# Reading a minibinder interface, one mutant at a time

The target is a MazF family transcriptional regulator from Thermococcus.

Target sequence: MSRRCEAPRGLRQWEVVLLEFPFSDSPKKKLRPVLVLSNSDFNRISNSVVVCQITSNLSSGFKEYNVFIEPGDVCLYGDAFMRPSLVKPYMVFSVSKREVRFKVGVLSEEKADEVKEKLKKLFD

Starting binder sequence: DKGSEMFKEQYMKVLITDVARAKRPLTPEEILEKLKEIAIMFFETVAGGEADNGLYEELKRELAKAKTLDEALDALVDVIKKIARMAQ

A model of the two together, with the target as the first chain:
């Protein structure tokens, strides 16, 4: 059963958010879920945040470096919902805070620790 | 309920932002269409559209009927609540 909580005013580390990401060859816009990796101090002072990709394609990427998440691993904001997904810590990028359109929830401490471990492994 | 109001508030902030960023003033009809587009994008991202037991098609049908912003927001909330019940 998914846990519910209130969204903070700013961007918080480990939040699942939806970005607006334009397709290169189409005027159609698409939202993309991402995990906020940058900490609260950085998020407060920067116009950008550091994130990594989330995908509902469970066969995507590299299993040894992915982190599987379910709705129960996220404290969901309001009536937000998400399906089982993979966090891809190796797909890291920086985006303008302006591109953040929706907040979905915040990752549990346990899953956040898994993401930290995969990031660490990536740079060993 | 509180969850629905939270989503409506987020949704309206997204709409207001898009309207403010428009290169020209939008008509009420254009604003309504933009809200419907945002609703579809949100649903496709979090719920998965057509694979979700016909709820995507239901949302599209209800949005097509909506003549006001409130009607469009209610349509989105109603479908999201159905998804939440199915996830139990």
């Amino acid at each position: 059963m998914s846990r519910r909580c209130e969204a903070p005013r700013g961007l918080r580390q480990w939040e699942v958010v939806l970005l607006e990401f334009p397709f290169s060859d189409s005027p159609k816009k698409k939202l993309r879920p991402v995990l906020v990796l940058s900490n609260s101090d950085f998020n407060r002072i920067s116009n950008s945040v550091v994130v990594c990709q989330i995908t509902s394609n469970l066969s995507s990427g590299f299993k040894e470096y992915n982190v599987f998440i379910e709705p129960g691993d996220v404290c969901l904001y309001g009536d937000a919902f998400m399906r089982p997904s993979l966090v891809k810590p190796y797909m890291v990028f920086s985006v303008s805070k302006r591109e953040v359109r929706f907040k979905v929830g915040v990752l549990s401490e346990e899953k956040a620790d898994e993401v930290k471990e995969k990031l660490k492994k990536l740079f060993d | 309920d509180k969850g629905s109001e939270m989503f409506k508030e987020q949704y309206m902030k997204v709409l207001i932002t898009d309207v403010a960023r428009a290169k020209r003033p939008l008509t009420p009809e254009e604003i309504l269409e933009k809200l419907k587009e945002i609703a579809i994008m949100f649903f496709e991202t979090v719920a998965g559209g057509e694979a979700d037991n016909g709820l995507y098609e239901e949302l599209k049908r209800e949005l097509a009927k909506a003549k006001t912003l409130d009607e469009a927001l209610d349509a989105l909330v109603d479908v999201i609540k159905k998804i939440a019940r199915m996830a139990q």

All structures and binding outcomes here come from computation, and none from measurement.

## 1. What does A47S do?

Ala47, in helix 2 of the starting binder, only grazes the target's Arg83.

Prediction: Binding is essentially unchanged. Ser47 hydrogen-bonds to Arg83 through its backbone, apparently to little effect. The starting design remains the baseline, the best design so far, on which each mutant is built and against which it is judged.

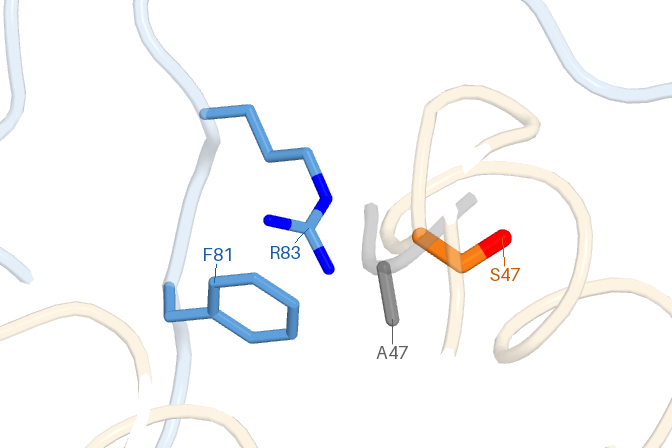
A47S beside target Phe81 and Arg83, with the old side chain in gray, the new one in orange and target residues in blue. The close-ups each come from a single predicted structure, whose polar contacts are dashed; the text goes by what most predictions agree on, which may be fewer bonds.

## 2. How does T68S fare?

Thr68 sits in a binder loop and makes no lasting contact with the target.

Prediction: There is no appreciable change. Ser68 also stays clear of the target, so the missing methyl group probably matters little. The baseline keeps threonine.

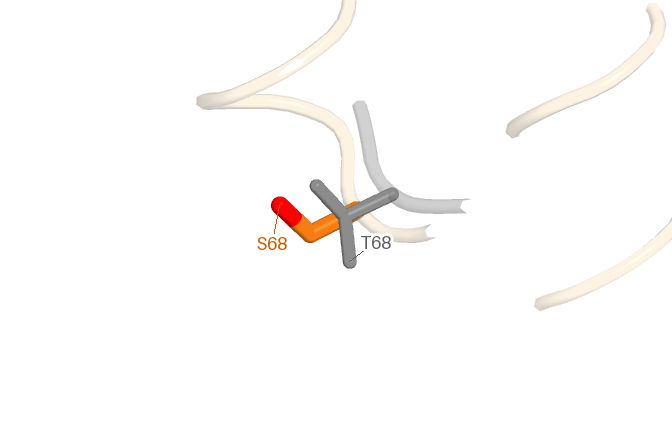
T68S, with no target residue near enough to be drawn.

## 3. What happens with D18Q?

Asp18, on binder helix 1, forms a salt bridge with target Arg101.

Prediction: The mutant is a poorer predicted binder, and Asp18 stays. Its placement on the target is too uncertain to read new contacts from, but neutral glutamine cannot form a salt bridge, which is a plausible cause.

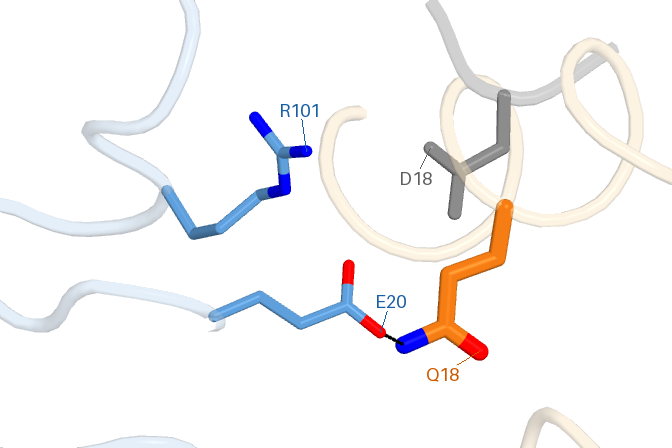
D18Q with target Glu20 and Arg101.

## 4. Where does I80M rank?

Ile80, on binder helix 4, rests against Asp79 in a target loop.

Prediction: A large predicted gain makes this the new baseline. Met80 keeps Asp79 and also reaches target Ala80 and Phe81. Elsewhere, binder Gln10 settles against target Lys103, while binder Val46 meets target Leu18 and forms a backbone-to-backbone hydrogen bond with target Arg83. Binder Ser4 gives up its backbone bond to Asp79. The longer, unbranched methionine probably follows the loop more closely and helps the whole binder settle.

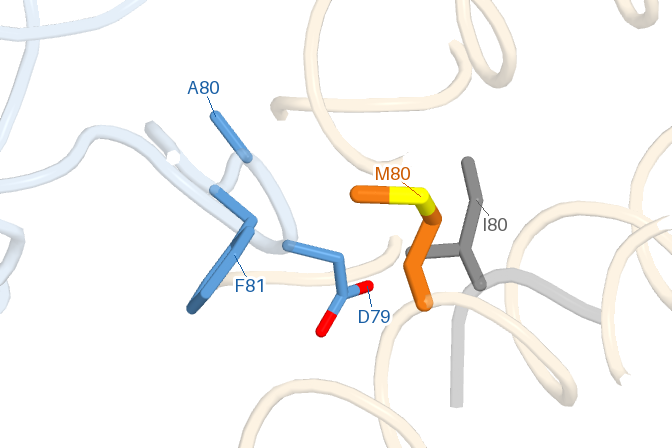
I80M with target Asp79, Ala80 and Phe81.

## 5. What is the effect of M6E?

Met6, early in binder helix 1, lies against the target's Glu6.

Prediction: The two designs are about level, so methionine is kept. The new glutamate only brushes the target's Glu6, suggesting that the original contact contributes little.

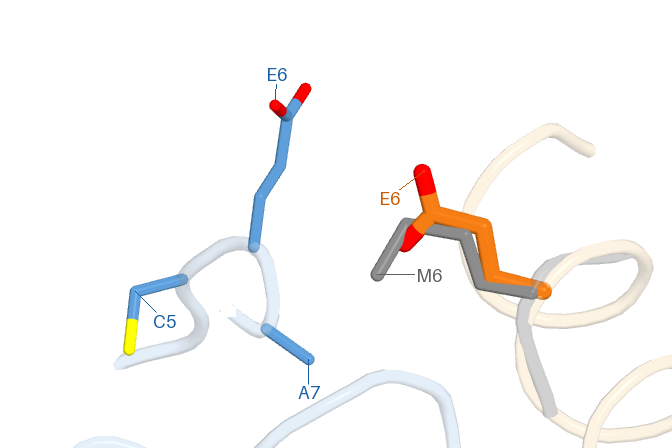
M6E with target Cys5, Glu6 and Ala7.

## 6. How does K81T compare?

Lys81, on binder helix 4, leans on target Asp79.

Prediction: This is a predicted loss, and the baseline stands. Thr81 hardly reaches Asp79, and binder Val46 loses target Leu18, although binder Met6 picks up target Tyr77. Lysine's length and positive charge probably suit the acidic Asp79 better.

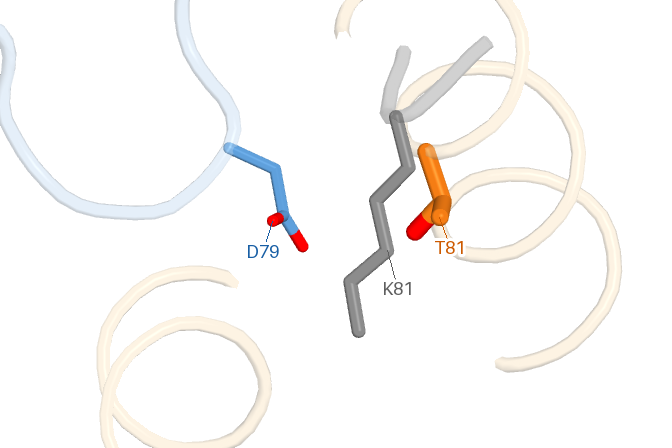
K81T with target Asp79.

## 7. What does I38F+A47L+Q88E do?

On binder helix 2, Ile38 contacts target Phe102, and Ala47 skims target Phe81 and Arg83. Gln88, the binder's last residue, has no stable partner on the target.

Prediction: Together they make a poorer predicted binder, and none is carried forward. Phe38 contacts target Leu31 and Arg101 instead of Phe102, the Leu47 backbone hydrogen-bonds to Arg83, and Glu88 stays unengaged. Binder Tyr11 and Val14 also lose Phe102, though binder Phe7 gains it. Disturbed packing around that ring may be responsible, but no single mutation can be blamed.

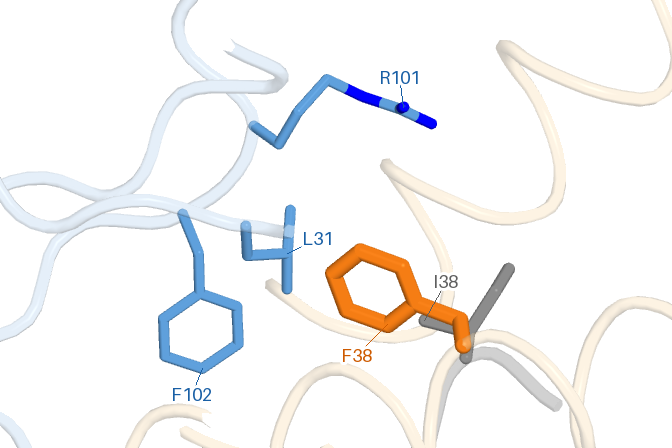
I38F with target Leu31, Arg101 and Phe102.

## 8. What happens with K81G?

Glycine removes the binder's Lys81 side chain, which lies against target Asp79.

Prediction: The result is a predicted loss, so Lys81 remains. Gly81 has no lasting target contact, binder Met80 loses target Ala80 and Phe81, and binder Val46 loses its backbone bond to target Arg83. A salt bridge does appear between binder Glu44 and target Lys28. As with threonine, lost reach toward Asp79 is a likely cause, and glycine may also loosen the helix.

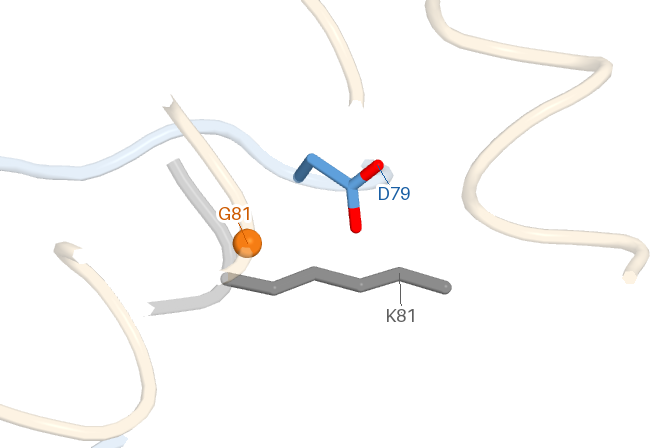
K81G with target Asp79.

## 9. How does T45I fare?

Thr45, on binder helix 2, sits against the target's strand residues Leu18 and Leu31.

Prediction: The predicted loss is large, and the mutation is dropped. The complex cannot be modelled reliably, so contacts offer no explanation. Isoleucine may simply be too bulky here, despite the hydrophobic surroundings.

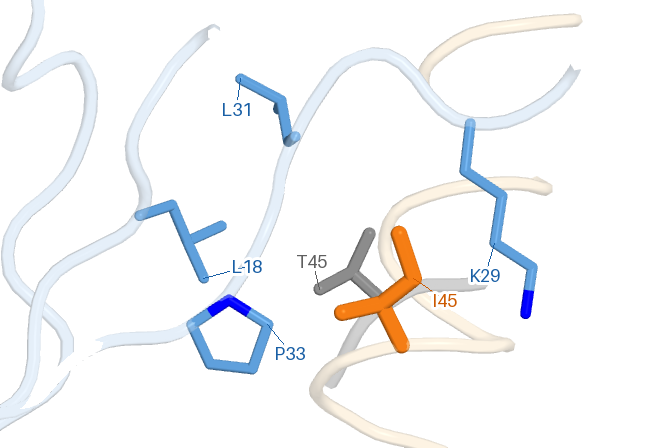
T45I with target Leu18, Lys29, Leu31 and Pro33.

## 10. What is the effect of Y11F?

Tyr11, on binder helix 1, contacts target Phe102. Phenylalanine has the same ring without the hydroxyl.

Prediction: This far better predicted binder becomes the baseline. Phe11 still meets Phe102, binder Val46 adds target Phe81, and binder Lys81 forms a salt bridge with target Asp79, while binder Met6 loses target Glu6. The hydroxyl may be costly to bury in this nonpolar spot.

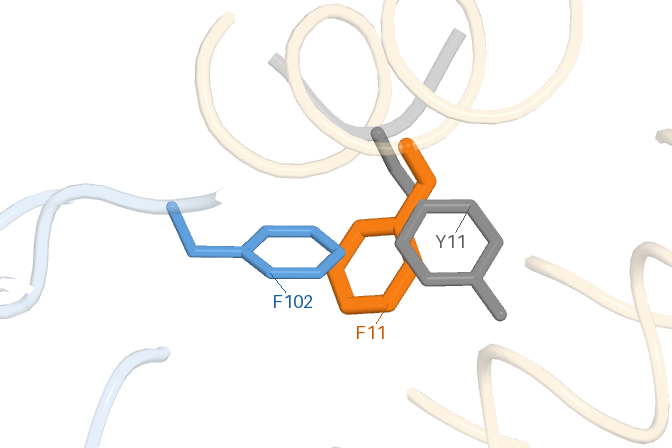
Y11F with target Phe102.

## 11. Where does G48F rank?

Gly48, in the loop after binder helix 2, makes only glancing contact with target Arg83.

Prediction: It is roughly a tie, and the baseline holds. Phe48 hydrogen-bonds to Arg83, and binder Phe42 gains target Ala80. That bond uses the binder's backbone, so the added ring seems to offer little.

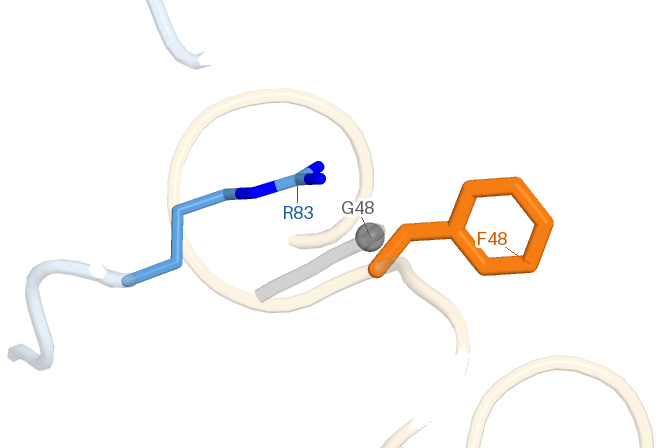
G48F with target Arg83.

## 12. How does F7M compare?

Phe7, on binder helix 1, lies across target Asp79 and Ala80.

Prediction: A predicted loss leaves Phe7 in place. Met7 touches the same residues, but binder Val46 loses target Phe81, and binder Lys81 loses its salt bridge to Asp79. The rigid ring may hold this target loop in position for other parts of the binder.

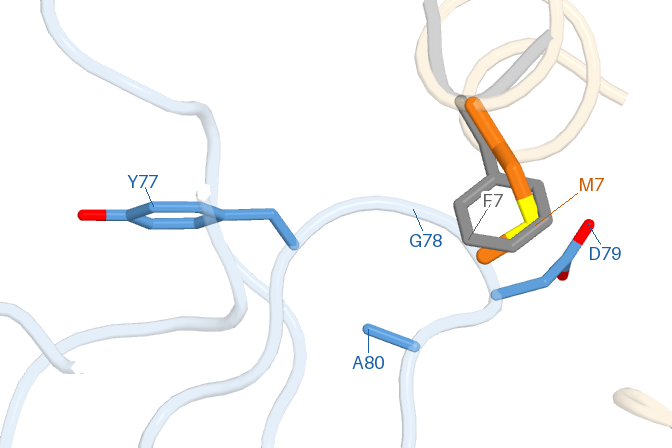
F7M with target Tyr77, Gly78, Asp79 and Ala80.

## 13. What does F42Y do?

Phe42, on binder helix 2, spans target Leu18 and Phe102.

Prediction: Expected binding stays about the same, and Phe42 is retained. Tyr42 keeps both contacts, so there appears to be room for a hydroxyl here, in contrast to binder position 11.

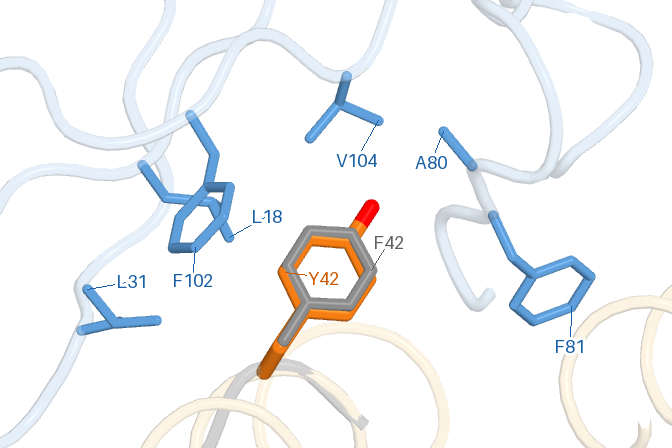
F42Y with target Leu18, Leu31, Ala80, Phe81, Phe102 and Val104.

## 14. What happens with F11L?

The binder's Phe11 rests on target Phe102. Leucine is also hydrophobic, but has no ring.

Prediction: The mutant is a far poorer predicted binder, so Phe11 stays. Leu11 still touches Phe102, and binder Phe42 even gains target Ala80, so the contacts alone do not explain the drop. Taken with Y11F, it suggests that the site favors a broad, flat side chain with no polar group.

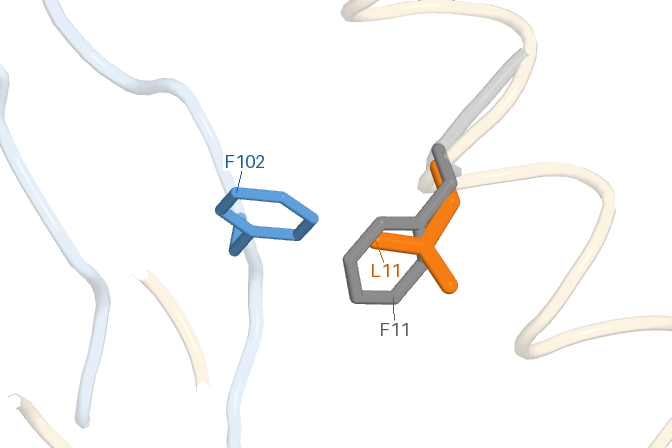
F11L with target Phe102.

## 15. How does D18K fare?

This mutation reverses the charge of binder Asp18, the salt-bridge partner of target Arg101.

Prediction: Lysine brings a predicted loss and is not kept. It pairs with target Glu20, but also sits near the positive charges of target Lys29 and Arg101. With glutamine also faring poorly, the likely lesson is that Arg101 favors a negative partner.

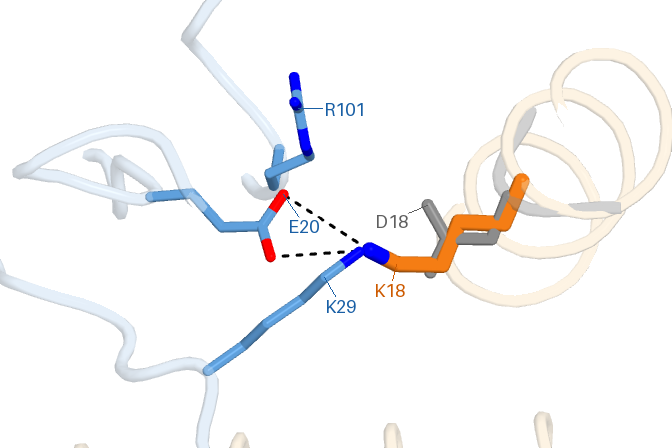
D18K with target Glu20, Lys29 and Arg101.

## 16. What is the effect of I16A+T45A+D52Y?

Binder Thr45 now contacts target Leu18, Leu31 and Pro33. Neither Ile16, on binder helix 1, nor Asp52, in a binder loop, consistently touches the target.

Prediction: The combination gives a predicted gain, and all three mutations are kept. Ala16 stays off the interface, Ala45 retains Leu18 and Leu31, and Tyr52 reaches target Phe81. Binder Met41 adds target Lys30, and binder Phe42 adds target Ala80. The new aromatic contact may help, as may a smaller residue at position 45, which would fit the T45I result. No mutant separates these contributions.

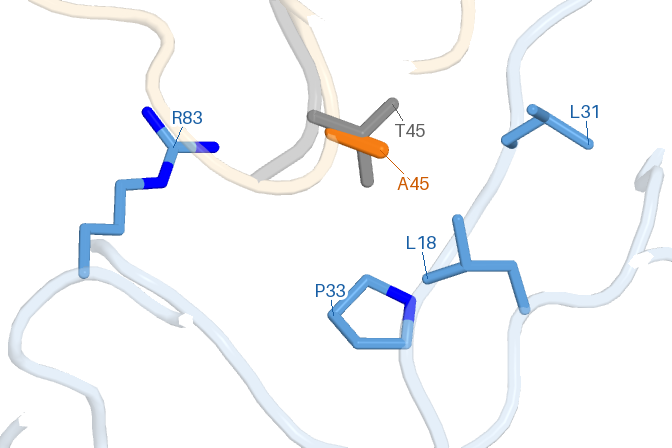
T45A with target Leu18, Leu31, Pro33 and Arg83.

## The best design of the series

The top-ranked design carries Y11F+I16A+T45A+D52Y+I80M. It is a far better predicted binder than the start, and its interface is modelled with confidence.

Final sequence: DKGSEMFKEQFMKVLATDVARAKRPLTPEEILEKLKEIAIMFFEAVAGGEAYNGLYEELKRELAKAKTLDEALDALVDVMKKIARMAQ

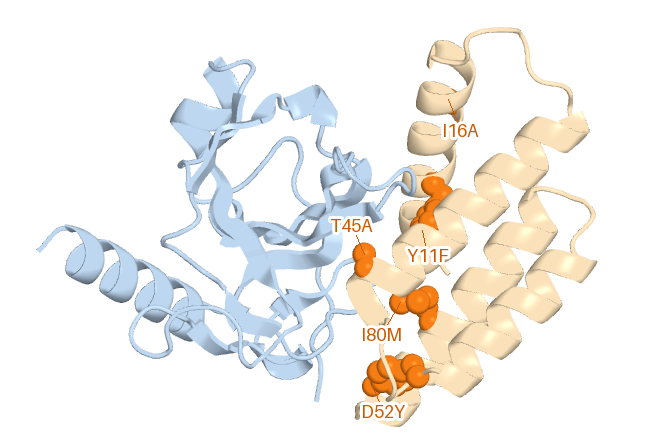
The whole final complex, with the target in pale blue, the binder in pale orange and side chains that differ from the start as orange spheres.

## What this target wants from a binder

The predictions favor hydrophobic cover for the target's strands. Binder Phe11, Val14, Ile38 and Phe42 gather around target Phe102, while binder Met41, Ala45 and Val46 extend the patch over target Leu18 and Leu31. Phenylalanine far outranks tyrosine and leucine at binder position 11, whereas position 42 accepts either ring. Position 45 appears to need a small side chain.

Along the target loop from Asp79 to Arg83, the predictions favor a binder with a ring at position 7, a flexible methionine at 80 and a long, positive lysine at 81. Binder Tyr52, Ile83 and Ala87 help cover target Phe81, though their separate worth is untested.

Among the other polar contacts, an acid at binder position 18 is favored opposite target Arg101, and binder Gln10 and Val46 hydrogen-bond to the target backbone at Lys103 and Arg83, respectively. The changes to avoid in the binder, on these predictions, are neutralizing or reversing the charge at 18, shortening Lys81, removing the rings at 7 or 11, and crowding position 45.